Interviewer: A phenylalanine on one of the target's helices sits ringed by nanobody side chains. The target is an HTH tetR-type domain-containing protein from Actinomycetaceae, with this sequence: MRDIIRRIAEEEFIANGYDGITTRHIAARANCDPAMVNYYFDSKQRFRSYVHSSIIPDITDFIHQHVCGTDAPPLSPATRTAIAREIECVMSTLYGVATMRYIVQLEPLASMSEQALIDEFAPIAQRRLDTVVELVRSPRSR

The starting nanobody is: EVQLVESGGGVVQPGGSLRLSCVASRIDFSRSMMAWYRQTPGNQRDWLATISSIGFTFYADSVKGRFTVSRDNAKNTVYLQMNSLRPEDTALYYCRDYRNDYWGQGTLVTVSS

This is the structural model for those sequences.
Amino acid sequence: MRDIIRRIAEEEFIANGYDGITTRHIAARANCDPAMVNYYFDSKQRFRSYVHSSIIPDITDFIHQHVCGTDAPPLSPATRTAIAREIECVMSTLYGVATMRYIVQLEPLASMSEQALIDEFAPIAQRRLDTVVELVRSPRSR
Amino acid sequence: EVQLVESGGGVVQPGGSLRLSCVASRIDFSRSMMAWYRQTPGNQRDWLATISSIGFTFYADSVKGRFTVSRDNAKNTVYLQMNSLRPEDTALYYCRDYRNDYWGQGTLVTVSS
């Protein structure tokens, strides 16, 4: 858990540039350089595709196989959507912490120790992963 | 040609520590879910730990708290830090690219007094 937040911040820093350059700032500059707009758009689309074609299915199928066994019937689309929401919420939380701590440098968050960050946010991530396990074992109306 | 190469195995006393490495080549490592398994003679491979492409980790109960999986995408490497080793941890240790079902050749760990 401790290195996830740092790695996300490093990846976000590279993608958005130094000093928190946003998509709006890139697009404004790219009015004079259409290639930069296309580069940025392709990166966002590739990330969305990566999340939906790899990250979420890999975690979902791993948990399903290890909780229910290799011969378990396929998860319903409704169950897969509920699991995707949980994973996306965890990712949103971790990306938000990384952005505010490492890019925005928002105090007092930016000065918290790594252990204090883990103590604050690891239980949140774990609760959602526990919900994913519950959804795999006993799909419920949500 | 996909290759997964484990290293870092050896002989260690009970209570000792070892760090295993698995270097991957010719795969999109940064997007791979990587796992560690072990096998004793005459038995099936036992799952130990998995790390997702975004760093979520999962552990078998038998190693939780003693083993830590990590990854370095810049080096195309997944690690297994093994602490508080016991004689029953003696096995051949494999890494696996979980989605594509590629396996390494294994690295031997022997825990003996």
């Amino acid at each position: 858990m401790r290195d996830i937040i740092r790695r996300i911040a490093e990846e976000e820093f590279i993608a958005n540039g130094y000093d928190g350059i946003t998509t709006r700032h890139i697009a404004a500059r790219a009015n004079c350089d259409p290639a930069m707009v296309n580069y940025y758009f392709d990166s966002k689309q590739r990330f969305r595709s990566y999340v939906h074609s790899s990250i979420i299915p890999d975690i979902t199928d791993f948990i399903h196989q290890h909780v229910c066994g290799t011969d378990a019937p396929p998860l319903s689309p409704a169950t897969r959507t509920a699991i995707a929401r949980e994973i996306e919420c965890v990712m949103s939380t971790l990306y938000g912490v990384a952005t505010m701590r490492y890019i925005v440098q928002l105090e007092p968050l930016a000065s918290m120790s790594e252990q204090a960050l883990i103590d604050e946010f690891a239980p949140i991530a774990q609760r959602r992963l526990d919900t994913v396990v519950e959804l795999v074992r006993s799909p419920r109306s949500r | 040609e996909v290759q997964l190469v484990e290293s870092g195995g050896g002989v260690v006393q009970p209570g000792g520590s070892l760090r295993l490495s698995c270097v991957a080549s010719r795969i999109d490592f940064s997007r791979s879910m990587m796992a560690w398994y072990r096998q004793t003679p005459g038995n099936q491979r036992d799952w130990l730990a998995t790390i997702s492409s975004i760093g979520f980790t999962f552990y078998a109960d038998s190693v939780k708290g003693r083993f830590t999986v990590s990854r370095d995408n810049a080096k195309n490497t997944v690690y297994l830090q093994m602490n508080s080793l016991r004689p029953e941890d003696t096995a051949l240790y494999y890494c696996r690219d979980y989605r594509n079902d590629y396996w390494g050749q294994g690295t031997l760990v022997t825990v003996s007094s």

How do they meet?

Designer: That phenylalanine is target F62, surrounded by binder M33, W47, T50, F58 and Y98, numbered sequentially rather than by an antibody scheme. CDR2 reaches a hydrophobic patch, and CDR3 meets an acidic one. All structures and outcomes here are computed predictions about the interface, not measurements. Each mutant is compared with the parent, the best design so far.

Interviewer: Binder I54, in CDR2, rests against target I55 and M91. How would I54L change engagement?

Designer: It is predicted to weaken engagement greatly, and no reliable pose emerges. Leucine is just as large and similarly oily, so shape probably matters here.

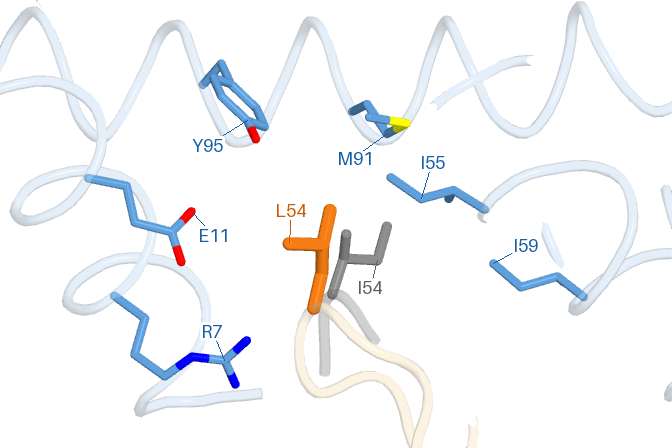
I54L laid onto the parent's pose, with the old side chain gray, the new one orange, and target R7, E11, I55, I59, M91 and Y95 blue. Only one of the repeated predictions is pictured each time, with dashes for its possible hydrogen bonds; the text goes by what most predictions agree on, which may be fewer bonds.

Interviewer: Binder Y98, in CDR3, touches target F62 and H66 and hydrogen-bonds to Q65. Would Y98F disrupt binding?

Designer: No, it enhances predicted binding, and this mutant becomes the parent. F98 lies against target D61 and F62, while binder R99 gains a hydrogen bond to the target's P57 backbone. Losing the hydroxyl may let the loop settle better, although binder R71 now sits near the like-charged target R7.

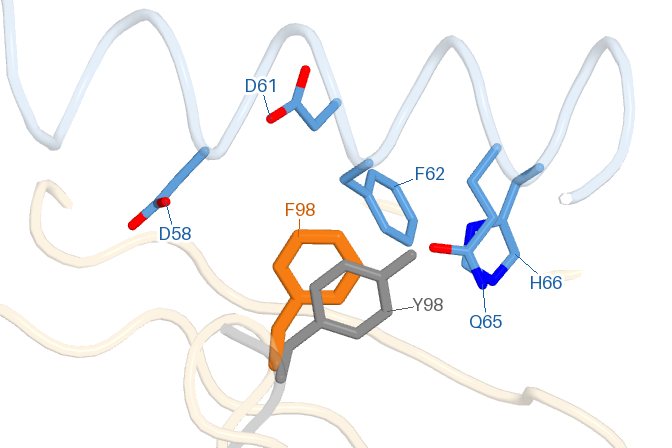
Y98F with target D58, D61, F62, Q65 and H66.

Interviewer: Binder T50, in CDR2, contacts target F62. Should T50I be avoided?

Designer: Yes, predicted binding drops sharply, with no dependable pose. Isoleucine may be too large for the crowded space around that ring.

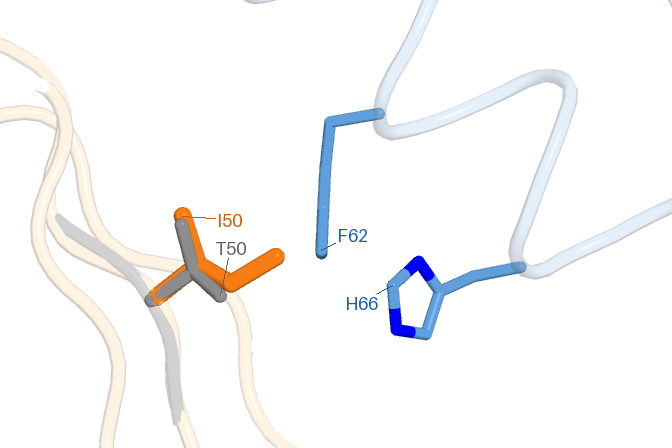
T50I laid onto the parent's pose, beside target F62 and H66.

Interviewer: Binder F56, in CDR2, touches target I4, I59, V90 and L129. Predict the outcome of F56L on complex formation.

Designer: Complex formation is predicted to be favoured, so the swap is carried forward. L56 nestles against target V90 and L94, though binder S53 loses its backbone hydrogen bond to target R7. Leucine plausibly fits this hydrophobic patch more easily than a rigid ring.

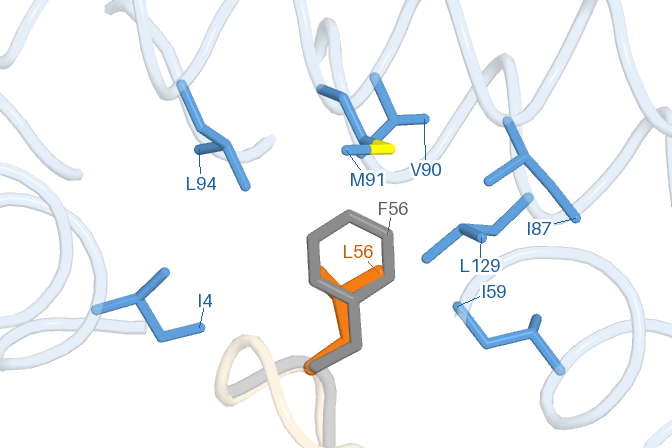
F56L among target I4, I59, V90, L94 and L129.

Interviewer: Binder I54 still meets target I55 and M91. How would I54R change engagement?

Designer: Modelled engagement is far weaker, and the binder's placement becomes uncertain. Burying a charge among hydrophobic side chains is probably costly.

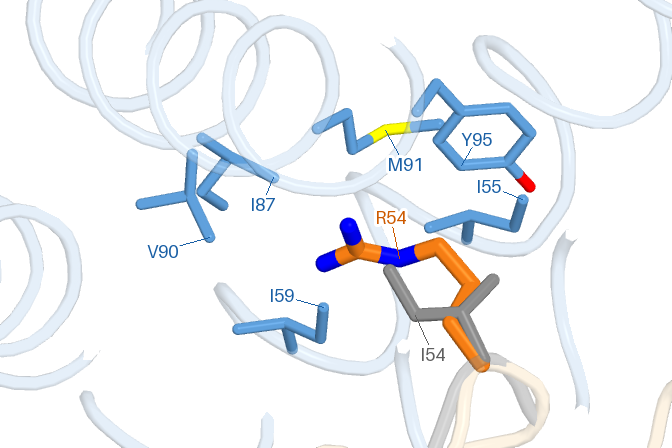
I54R laid onto the parent's pose, near target I55, I59, M91 and Y95.

Interviewer: Binder S53, in CDR2, hydrogen-bonds to target Y50, and binder L56 touches target V90 and L94. Binder R99, in CDR3, bonds to the target's P57 backbone and forms salt bridges with D58 and D61. Would S53L, L56V and R99K together disrupt binding?

Designer: Yes, binding is predicted to be severely disrupted. With no trustworthy pose and simultaneous swaps, this mutant cannot show which is responsible.

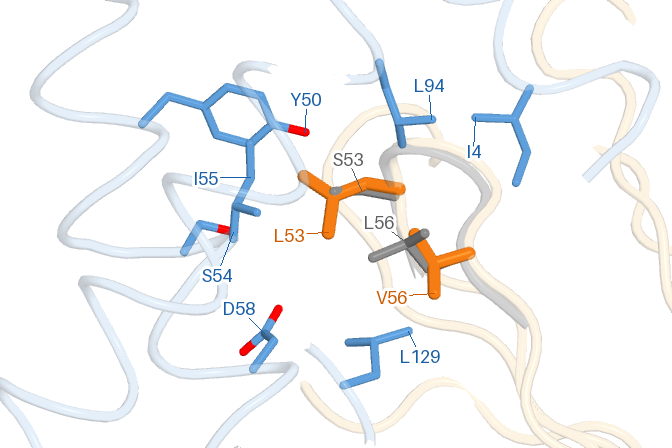
L56V and S53L laid onto the parent's pose, near target Y50, I55, L94 and L129.

Interviewer: In the parent, binder F98 contacts target D61, F62 and Q65. Should F98L be avoided?

Designer: Yes, predicted binding drops. L98 keeps only target F62, and binder R99 loses its bond to target P57 and its salt bridge with D61. In this pose, the ring may help position the neighbouring arginine.

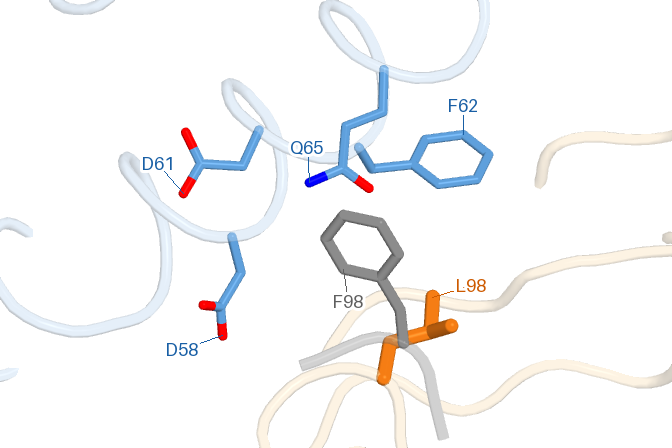
F98L with target D58, D61, F62 and Q65.

Interviewer: Binder M33, in CDR1, lies across target D58, I59 and F62. What does M33R do to complex formation?

Designer: It is predicted to be strongly disfavoured, and no pose is convincing. Despite the nearby aspartate, this partly hydrophobic spot probably suits neutral methionine better than a longer, charged side chain.

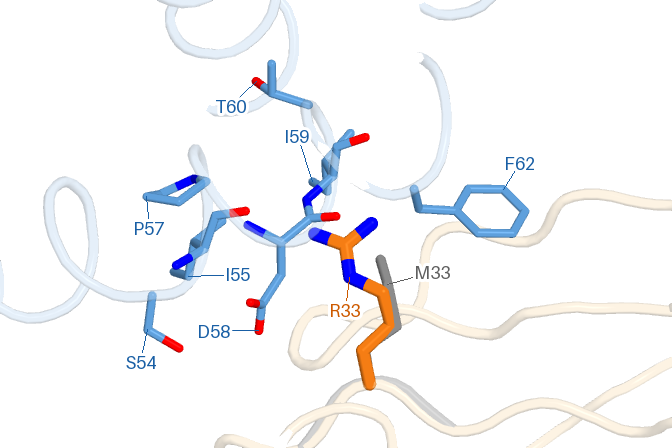
M33R laid onto the parent's pose, near target D58, I59 and F62.

Interviewer: Binder S53 has that hydrogen bond to target Y50. How would S53F change engagement?

Designer: It greatly weakens predicted engagement, leaving the pose unresolved. Phenylalanine lacks serine's hydroxyl and needs much more room, and either could be the cause.

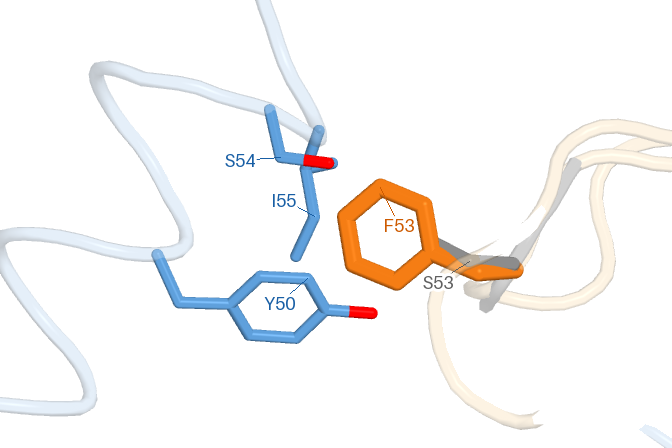
S53F laid onto the parent's pose, beside target Y50, S54 and I55.

Interviewer: Binder R99 reaches target P57, D58 and D61. Would R99S disrupt binding?

Designer: Yes, modelled binding is weaker. S99 hydrogen-bonds to target D58, but the salt bridges and backbone bond are gone. Elsewhere, binder L56 gains target L129, and binder I54 loses target M91. Serine seems only a partial substitute for a positive charge beside these aspartates.

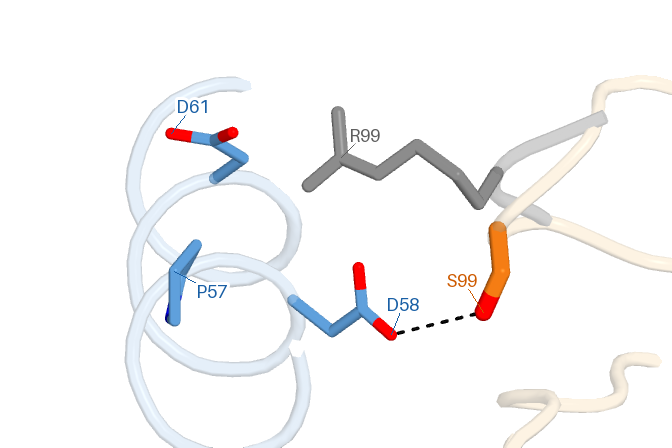
R99S with target P57, D58 and D61.

Interviewer: Binder S30, in CDR1, only grazes target Y50. Should S30A be avoided?

Designer: Not necessarily; it's predicted to be about neutral, and the parent stays. Alanine brushes the same tyrosine just as lightly, suggesting that the hydroxyl contributes little at this edge.

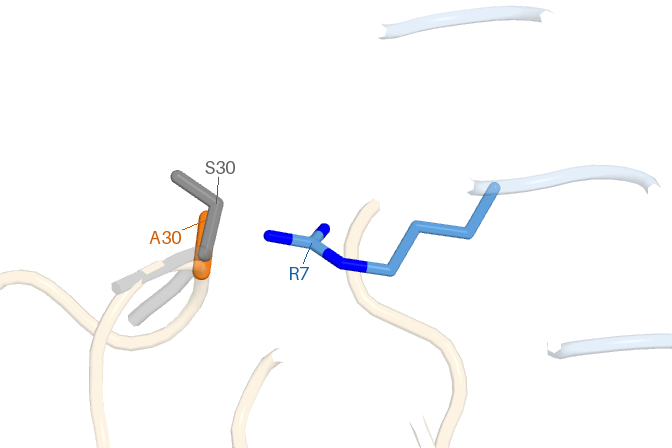
S30A with target R7.

Interviewer: Binder L56 sits against target V90 and L94. Predict the outcome of L56V alone.

Designer: Complex formation is predicted to be strongly disfavoured. The pose shifts, V56 touches target L129 instead, and binder I54 loses target M91. Valine may be too short to reach the patch that leucine and phenylalanine both contact.

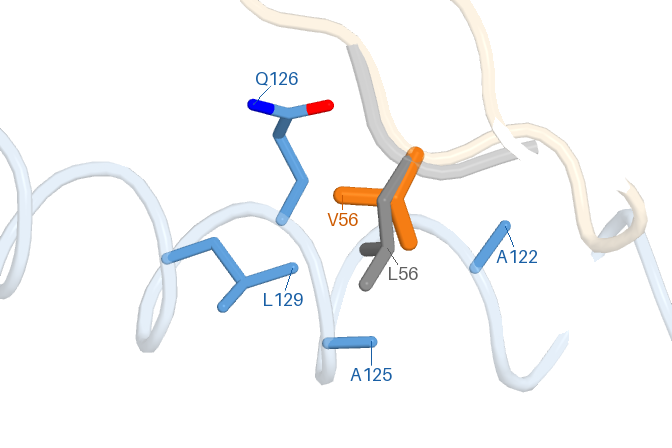
L56V with the parent laid onto the new pose, near target A122, A125, Q126 and L129.

Interviewer: Binder F58, in CDR2, touches target F62 and I63. Binder F98 meets target D61, F62 and Q65, and binder R99 holds target P57, D58 and D61. How would F58Y, F98I and R99K together change engagement?

Designer: Engagement is predicted to weaken greatly, with no reliable pose to explain why. R99K appears in both poorly faring combinations, but it is not isolated, so lysine cannot take the blame.

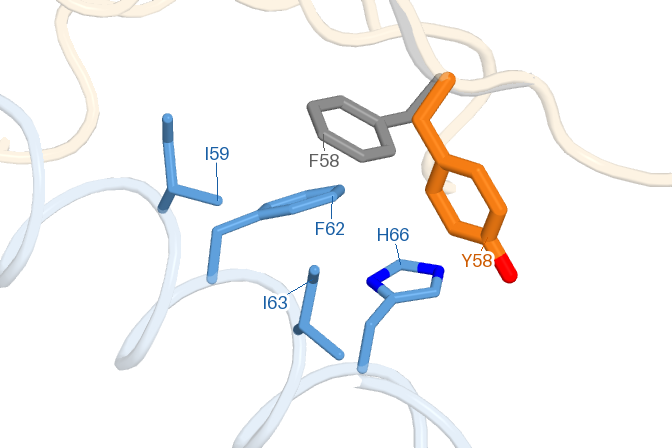
F58Y laid onto the parent's pose, near target I59, F62, I63 and H66.

Interviewer: Back to binder I54, against target I55 and M91. Would I54H disrupt binding?

Designer: Yes, predicted binding falls steeply. H54 keeps target I55 but trades M91 for Y50. Binder L56 loses target V90, while binder F58 gains target I59. The polar ring may be a poor match for the hydrophobic surface around that methionine.

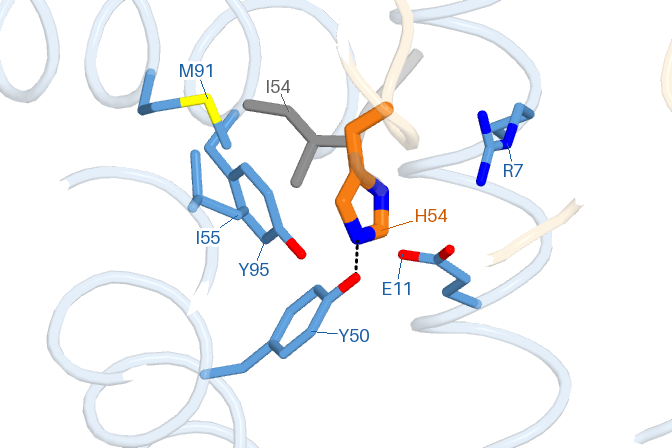
I54H with target R7, E11, Y50, I55, M91 and Y95.

Interviewer: Binder F58 leans on target F62 and I63. Should F58I be avoided?

Designer: Yes, computed binding drops a long way. The binder adopts a different pose, with I58 against target L129 and V133. An aromatic ring may provide a broad packing face that isoleucine cannot.

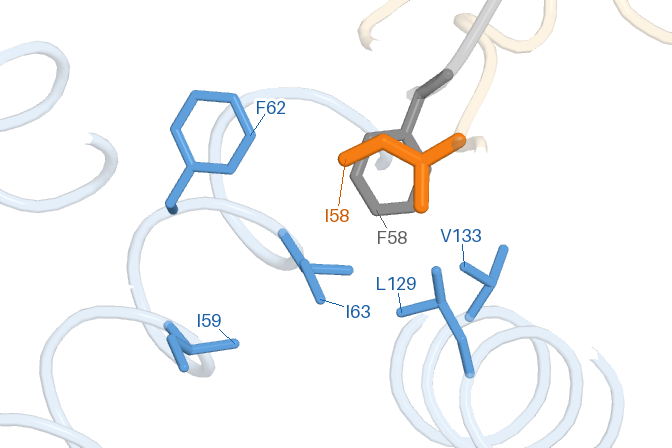
F58I with target I59, F62, I63, L129 and V133.

Interviewer: Binder S52, in CDR2, sits against target I59. What does S52D do to complex formation?

Designer: It is predicted to be heavily disfavoured, without a settled pose. A carboxylate pressed against isoleucine would probably shed water and find no compensating partner.

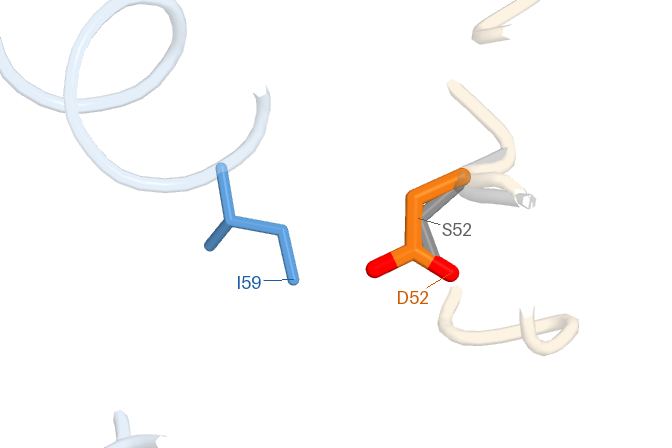
S52D laid onto the parent's pose, beside target I59.

Interviewer: Binder R99 pairs with target D58 and D61 and bonds to the P57 backbone. How would R99V change engagement?

Designer: Predicted engagement is much weaker, and no clear placement emerges. Valine offers neither arginine's charge nor serine's hydrogen bond, which may explain why it costs more than R99S.

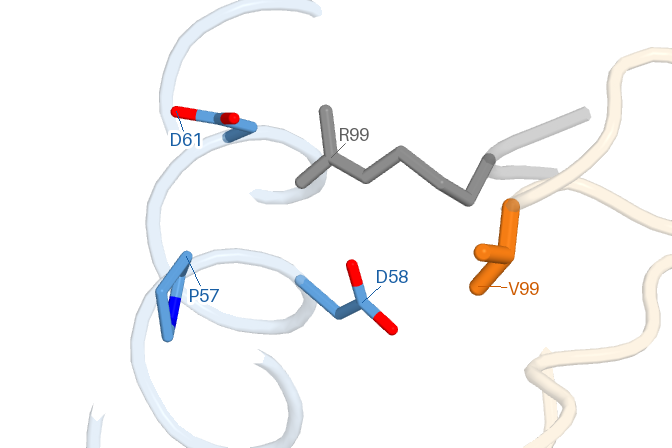
R99V laid onto the parent's pose, near target P57, D58 and D61.

Interviewer: Binder T50 touches target F62, binder I54 meets target I55 and M91, and binder F98 contacts target D61, F62 and Q65. Would T50V, I54W and F98Q together disrupt binding?

Designer: No, they enhance predicted binding, and this mutant becomes the parent. The pose shifts. V50 and Q98 each touch target F62, while W54 spreads across target I4, I8, F47, I55, M91, L94 and Y95 and makes a backbone hydrogen bond to R7.

Binder A35 now reaches target F62, and binder Y37 both touches and hydrogen-bonds to target H66. In exchange, binder L56 loses target V90, binder F58 leaves target F62, and binder R99 loses its bond to target P57.

Tryptophan's broad, mostly nonpolar ring may fill a pocket that leucine, arginine and histidine suit poorly. Valine, unlike isoleucine, stays close to threonine's size. Still, these swaps arrive together, so none can claim the gain alone.

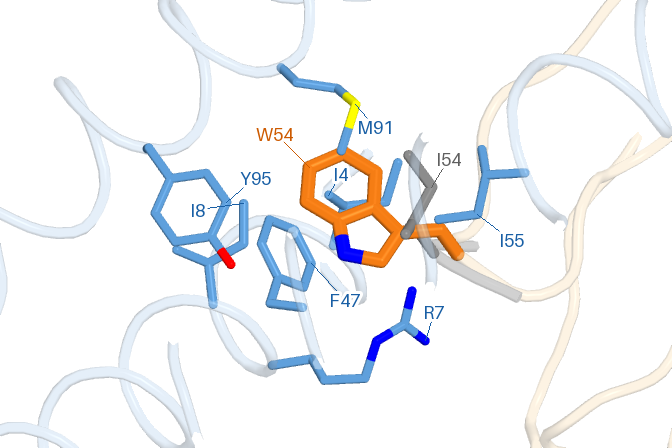
I54W with target I4, R7, I8, F47, I55, M91 and Y95.

Interviewer: Which design is best overall?

Designer: That mutant, which carries T50V, I54W, F56L and Y98Q relative to the start, the last by way of Y98F. It is predicted to bind far better than the starting nanobody, and its interface is modelled with confidence.

Its sequence is: EVQLVESGGGVVQPGGSLRLSCVASRIDFSRSMMAWYRQTPGNQRDWLAVISSWGLTFYADSVKGRFTVSRDNAKNTVYLQMNSLRPEDTALYYCRDQRNDYWGQGTLVTVSS

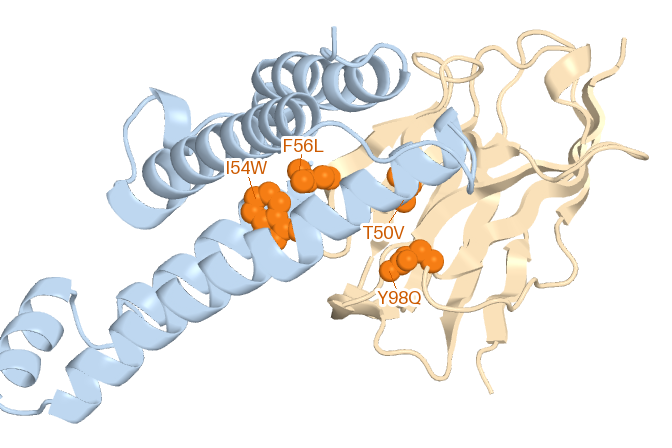
The whole final complex, with the target pale blue, the binder pale orange and the side chains that differ from the start as orange spheres.

Interviewer: What does this target want from a binder?

Designer: The predictions favour closely fitted hydrophobic packing. Target F62 is enclosed by binder M33, A35, W47, V50 and Q98, with binder Y37 bonding to target H66 alongside. In CDR2, they favour tryptophan at 54, at least together with V50 and Q98, leucine at 56 and phenylalanine at 58. That phenylalanine ends up against target I59, I63, L129, V132 and V133. Small serines suit binder positions 52 and 53, the latter bonding to target Y50.

Polar contacts complete the final interface. Binder T57 hydrogen-bonds to target Q126, and the binder's framework residues D61 and K64 form salt bridges with target R137 and E134 respectively, though no swap tests these. Arginine is favoured at binder 99 in the earlier pose, but it is not among the final contacts, so its role there is uncertain.

The predictions argue against arginine at binder 33 or 54, aspartate at 52, extra bulk at 50 or 53, valine at 56 and isoleucine at 58. They also caution against writing off a position: leucine, arginine and histidine all fare badly at 54, yet the best design changes that very residue.